Client: My target is a SiaC family regulatory phosphoprotein domain-containing protein from Bacteroidota: MNPIKIEGTEDTPAVCLDKTIGVFEVSGRSLPEDAAGFYAPILKWLENYAADPNPKTEFTIKLEYFNTASSKLLLDLLTRLEKISNAKILWYSYEDDEDMQEAGQEFSELVEVPFELKNF

My starting antibody Fv is: VH: QVQLQQSGPRLVRPSQTLSLTCAISGDSITAKAIRWSWIRQSPSRGLEWLGRTYYVESWRNDYAVSVKSRITVNPDTSRNQFTLQLNSVTPEDTALYYCARLTLVYPFLVVDYWGQGTLVTVSS VL: QSALTQPASVSGSPGQSITISCTGTSSEVERMDAVSWYQQHPDKAPKVLLYDVSKRPSGVSSRFSGSKSGNTASLTISGLQAEDQADYHCSSKGRTSPLVFGGGTKLTVL

A model of the two together, with the target as the first chain:
């Protein structure tokens, strides 16, 4: 299964999805002009990964910001993890970013996967 | 079907505490993605969100800045209800008070059920 | 005043289309990322008409539609009927409050 490695830009997150080394991370800022297009290959990758997942999956979200369109795609992304045995979500936010902290809490209510809410 | 039934006094004297109760049927007060809230309506301020209580691993509360120093919203899980207490009321607190169920339609909240409303008059 | 500005009143005749605006005018509501609309008949609690700008809950007539351009959301009522005479409130998430309402618009059907 080929890994995904996307370099971040000012408006799009960095993405690393690598089954072999066990890294699953989205970081940076998410303001893509085409959120559906940006996240489509990521959602597809996770669908394929879910068919034969690692014994343990820790999915890391280190987003400093995301717009409303991205937030809806992130919900789709995290919901795909519900099908993966022994998955966990690590949600990072800055100590002074109450909006990002609240977003993590809200996702944890909507997604049936354990969350750990962490500080950068 | 979810129903919110309000109860409490309709006349309160200035400087006293306004207390209202909202009984929930057809849903649990600990339901996920729900924010149990109080909203009031007056001619001068229109609809005004006052505060909420909800359960995410523990009970949480948030209150509007305008009433934060005087308000408490408490859950009662054994009776499946929640209360509003607003201390030190003045005639400016005269309003129609609603309890409400706010549902998280990520990332936003939508009021999908309202209580019947209680007109509370603050007067001597 | 309110962080969400609505016209105080709007009127129309049966069968016409009318539009009610809701504009974010303060830092409390800068982006209008989602707007909801509530209908309130006299002596009744409000009832949700639209959420997330344009989505209709089950049971709400397709005569009600919503849109947004910049910091202004619009509720459009087509084929106006006498029963549409009511108050209409917009709402959005605020910076410091999870729910902010507009001042309300009284719709009169003549």

What is the site like?

Consultant: It is mostly helical and rich in glutamate. Heavy Lys32, Arg35 and Arg52 form salt bridges with target Glu112, Glu109 and Glu102 respectively, while the light chain meets target Thr68 and Lys72. Antibody residues are marked heavy or light, and unmarked ones are the target's; numbering is sequential along each chain. All structures and binding changes here are predicted, not measured.

Client: In CDR-L1, light Arg31 grazes Tyr65 and Asn67, and light Asp33 packs against and hydrogen-bonds to Thr68. How would light R31E/D33S change the interaction?

Consultant: It is predicted to weaken it greatly. No reliable pose emerges. Losing the aspartate's hold on Thr68 may matter, but the two mutations cannot be separated.

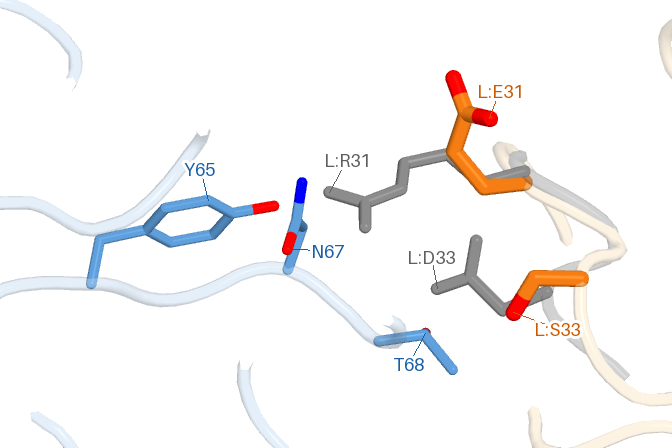
Light R31E/D33S overlaid on the reference pose near Tyr65, Asn67 and Thr68, with old side chains gray, new ones orange and target residues blue. Only one of the repeated predictions is pictured each time, with dashes for its possible hydrogen bonds; the text goes by what most predictions agree on, which may be fewer bonds.

Client: Heavy Lys32 pairs with Glu112, and heavy Leu104 rests on Glu106 and Leu110. How does heavy K32S/L104P compare with the reference, our best design so far?

Consultant: It falls far short in predicted affinity and cannot be placed confidently. Serine cannot keep the salt bridge, and proline may distort CDR-H3.

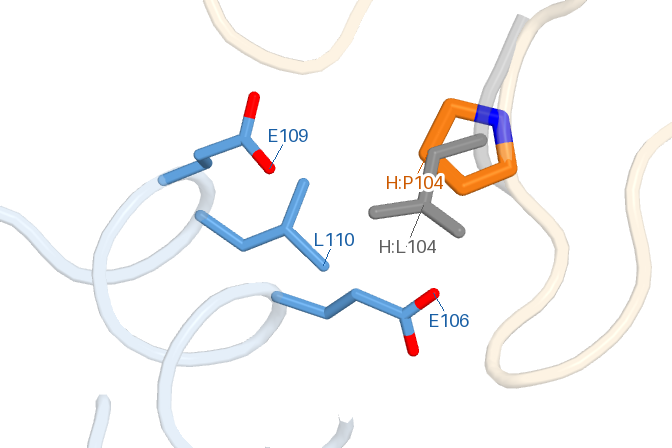
Heavy L104P overlaid on the reference pose near Glu106, Glu109 and Leu110.

Client: Heavy Val56, in CDR-H2, touches Glu109, while light Arg31 brushes Tyr65 and Asn67. Tell me whether heavy V56K/light R31D gains or loses affinity.

Consultant: It loses predicted affinity. Yet heavy Lys56 lies against Gln105 and Glu109, light Asp31 hydrogen-bonds to Thr68, and light Asp33 adds a backbone hydrogen bond with Lys72. These contacts do not explain the loss.

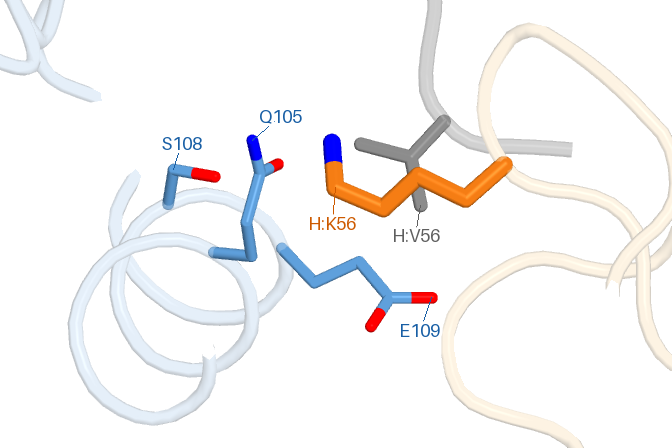
Heavy V56K beside Gln105, Ser108 and Glu109.

Client: Replacing that same valine and arginine, how should heavy V56F/light R31D rank?

Consultant: Above the reference in predicted binding, so both mutations carry forward. Heavy Phe56 covers Gln105 and Glu109, and the light chain gains the same two hydrogen bonds. Only heavy position 56 differs from the previous design, so phenylalanine is favored over lysine there, perhaps because a flat ring packs better along those side chains than a flexible, charged one.

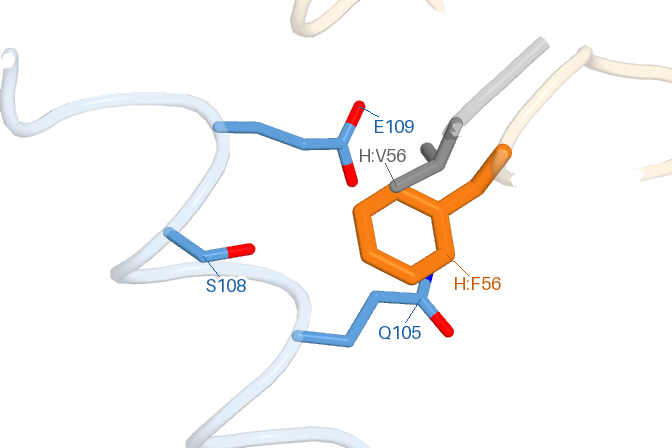
Heavy V56F beside Gln105, Ser108 and Glu109.

Client: Heavy Ala33, in CDR-H1, has a backbone hydrogen bond with Glu109, and light Asp31 bonds to Thr68. How would heavy A33N/light D31S change the interaction?

Consultant: It is expected to weaken it sharply. Both positions keep their hydrogen bonds, so the cause is unclear; crowding by asparagine or loss of the aspartate's charge could contribute.

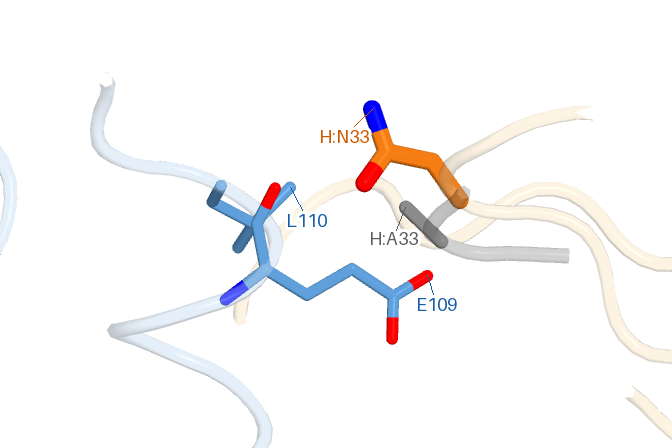
Heavy A33N beside Glu109 and Leu110.

Client: Heavy Ala33 has that backbone bond, and light Asp52, in CDR-L2, forms a salt bridge with Lys72. How does heavy A33I/light D52E compare?

Consultant: It falls short of the reference in modelled affinity. Heavy Ile33 contacts Glu109 and Leu110 but loses the backbone bond. Light Glu52 keeps the bridge, while light Asp33 loses its bond with Lys72. The larger side chains may push these polar partners out of alignment.

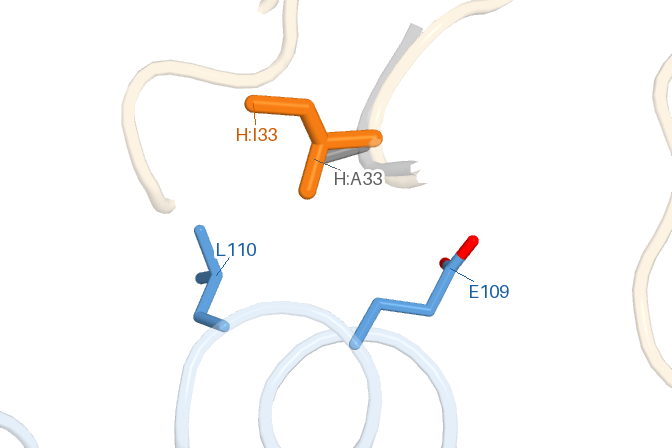
Heavy A33I beside Glu109 and Leu110.

Client: Heavy Pro107, in CDR-H3, now sits against Ser71; light Ser97, in CDR-L3, has no lasting target contact. Does heavy P107L/light S97V gain or lose affinity?

Consultant: It gains predicted affinity and becomes the reference. Heavy Leu107 reaches Phe66, Ser71, Ala103, Glu106 and Phe107, while heavy Lys32 adds packing against Glu109, and heavy Tyr106 against Lys72. Leucine plausibly fills a largely hydrophobic pocket. Light Val97 still makes no stable contact, though an indirect contribution remains possible.

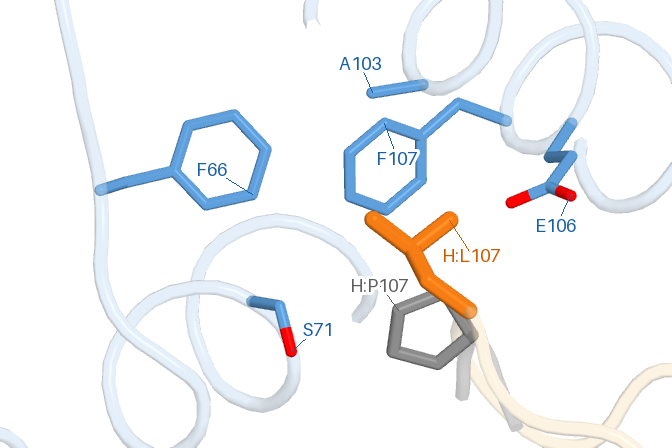
Heavy P107L among Phe66, Ser71, Ala103, Glu106 and Phe107.

Client: Heavy Tyr54, in CDR-H2, hydrogen-bonds to Gln105, and heavy Leu107 occupies that pocket. Where should heavy Y54D/L107I rank?

Consultant: Below the reference, by prediction. Heavy Asp54 gives up the hydrogen bond and puts negative charge near Glu109, and heavy Ile107 misses Ala103. Repulsion, a poorer fit or both probably outweigh new salt bridges from heavy Arg35 and heavy Arg60 to Glu102.

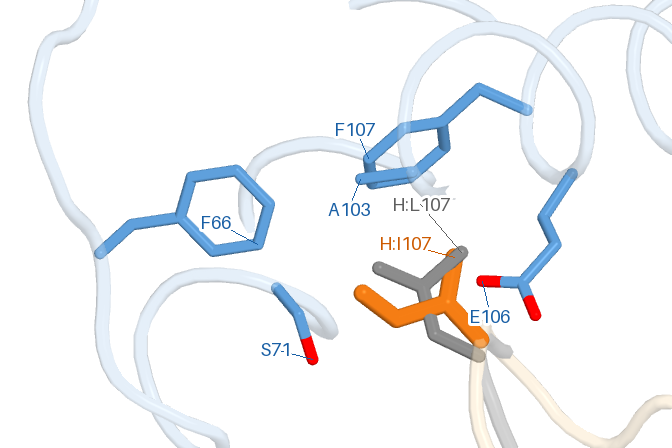
Heavy L107I among Phe66, Ser71, Ala103, Glu106 and Phe107.

Client: Heavy Phe56 covers Gln105 and Glu109, and heavy Tyr106 leans on Lys72 and Leu75. What would heavy F56N/Y106Q do to the interaction?

Consultant: It would weaken it, according to the prediction. Heavy Asn56 retains only Glu109, while heavy Gln106 keeps both neighbors. Smaller polar side chains likely offer less packing surface than the rings.

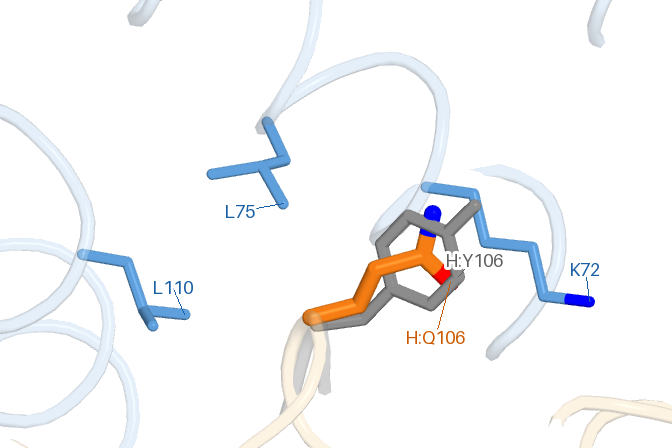
Heavy Y106Q beside Lys72, Leu75 and Leu110.

Client: Heavy Lys32 touches Glu109 and pairs with Glu112; heavy Arg35 pairs with Glu109. I would like to know how heavy K32M/R35H compares.

Consultant: Its computed affinity falls far short of the reference, and its placement is uncertain. Methionine is neutral and histidine mostly so, which probably costs CDR-H1 both salt bridges.

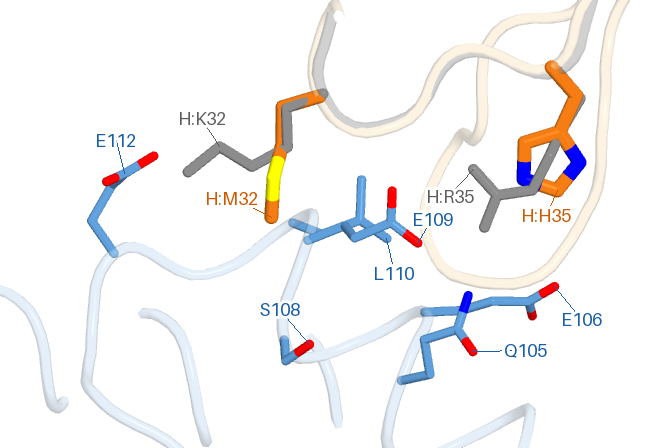
Heavy K32M/R35H overlaid on the reference pose near Glu106, Glu109 and Glu112.

Client: Heavy Ala33 has its backbone bond with Glu109, and heavy Leu104 contacts Glu106 and Leu110. Does heavy A33R/L104H gain or lose affinity?

Consultant: It is predicted to lose a great deal, with no dependable pose to inspect. Arginine may be too bulky here despite its complementary charge, and histidine may suit Leu110 less than leucine does.

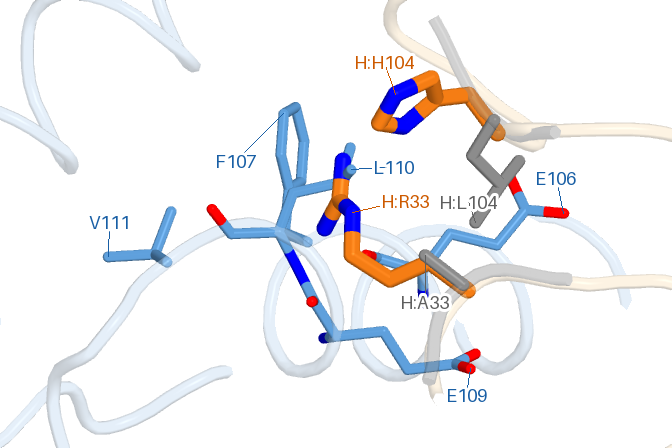
Heavy A33R/L104H overlaid on the reference pose near Glu106, Glu109 and Leu110.

Client: Heavy Arg35 bridges to Glu109, and light Asp52 to Lys72. How should heavy R35Q/light D52G rank?

Consultant: Far below the reference in predicted binding. No convincing complex emerges, plausibly because each chain loses a charged anchor.

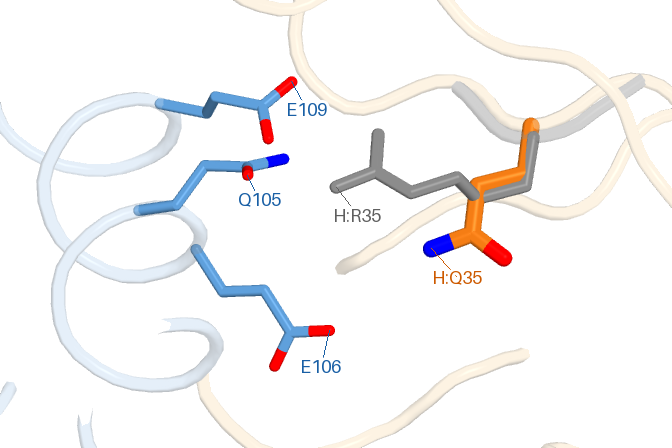
Heavy R35Q overlaid on the reference pose near Gln105, Glu106 and Glu109.

Client: Heavy Lys32 meets Glu109 and Glu112, and heavy Tyr106 meets Lys72 and Leu75. How would heavy K32S/Y106T change the interaction?

Consultant: It is modelled to weaken it. Heavy Ser32 hydrogen-bonds to the Glu109 backbone, and heavy Thr106 touches Ser71 and Lys72. These contacts apparently cannot replace the Glu112 salt bridge and the packing against Leu75.

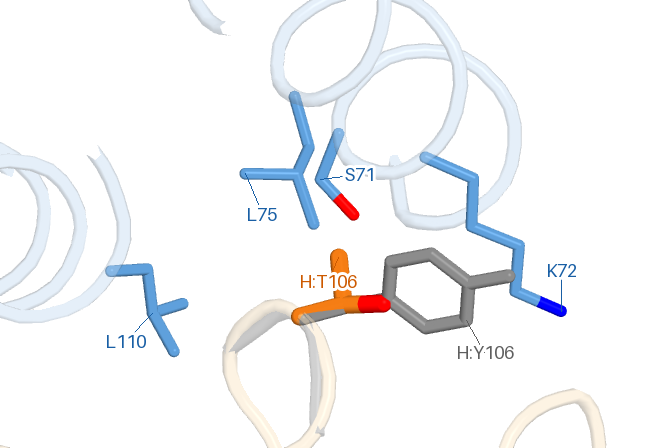
Heavy Y106T beside Ser71, Lys72, Leu75 and Leu110.

Client: Heavy Leu104 rests on Glu106 and Leu110, and heavy Leu107 fills the pocket by Phe66. How does heavy L104Y/L107M compare?

Consultant: It matches the reference closely in predicted affinity, so the reference stays. Heavy Tyr104 keeps both contacts and hydrogen-bonds to Glu106; heavy Met107 trades Phe66 and Ala103 for Leu110. Heavy Phe108 also reaches Lys72, and light Glu30 hydrogen-bonds to Tyr65. Gains and losses may cancel.

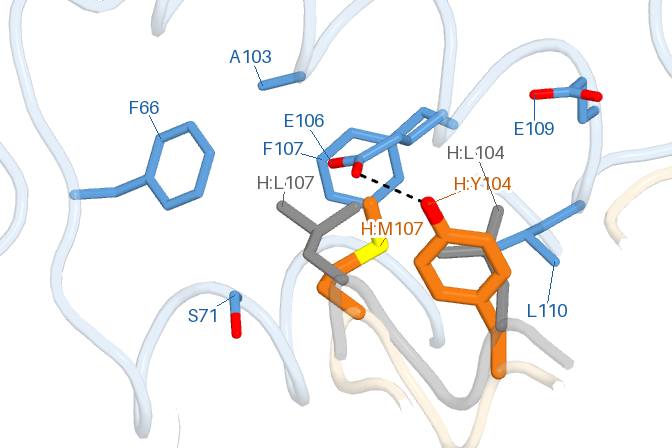
Heavy L104Y/L107M among Phe66, Ala103, Glu106, Phe107 and Leu110.

Client: Which design is best overall?

Consultant: The one with heavy V56F/P107L and light R31D/S97V, predicted to bind far better than the start: VH: QVQLQQSGPRLVRPSQTLSLTCAISGDSITAKAIRWSWIRQSPSRGLEWLGRTYYFESWRNDYAVSVKSRITVNPDTSRNQFTLQLNSVTPEDTALYYCARLTLVYLFLVVDYWGQGTLVTVSS VL: QSALTQPASVSGSPGQSITISCTGTSSEVEDMDAVSWYQQHPDKAPKVLLYDVSKRPSGVSSRFSGSKSGNTASLTISGLQAEDQADYHCSSKGRTVPLVFGGGTKLTVL

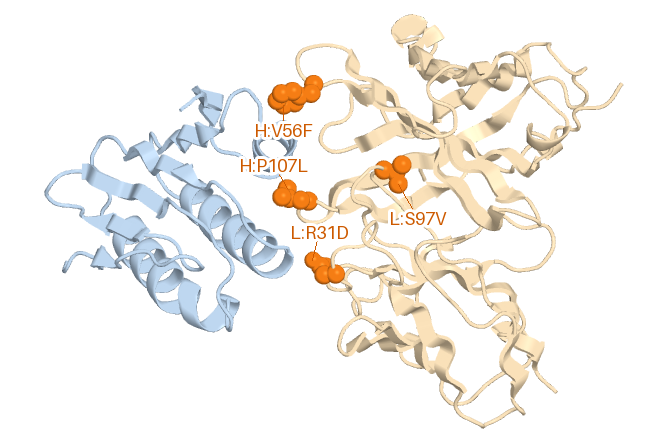
The final complex, with the target pale blue, the antibody pale orange and side chains that differ from the start as orange spheres.

Client: What does this target want from a binder?

Consultant: The predictions favor complementary charges around a hydrophobic center, although paired mutations leave individual contributions uncertain. That means positive side chains at heavy 32, 35 and 52 facing Glu112, Glu109 and Glu102, and aspartates at light 31, 33 and 52 facing Thr68 and Lys72.

For packing, they favor heavy Leu107 in the Phe66 and Phe107 pocket, heavy Leu104 against Leu110, and aromatic rings at heavy 56 and 106, with heavy Tyr54 bonding to Gln105. Heavy Tyr104 and heavy Met107 are tolerated together.

They argue against removing the salt bridges, enlarging heavy Ala33, placing an acid at heavy 54, or putting proline or histidine at heavy 104. Positive charge alone is not enough: at heavy 56, right beside a glutamate, phenylalanine is predicted to serve better than lysine.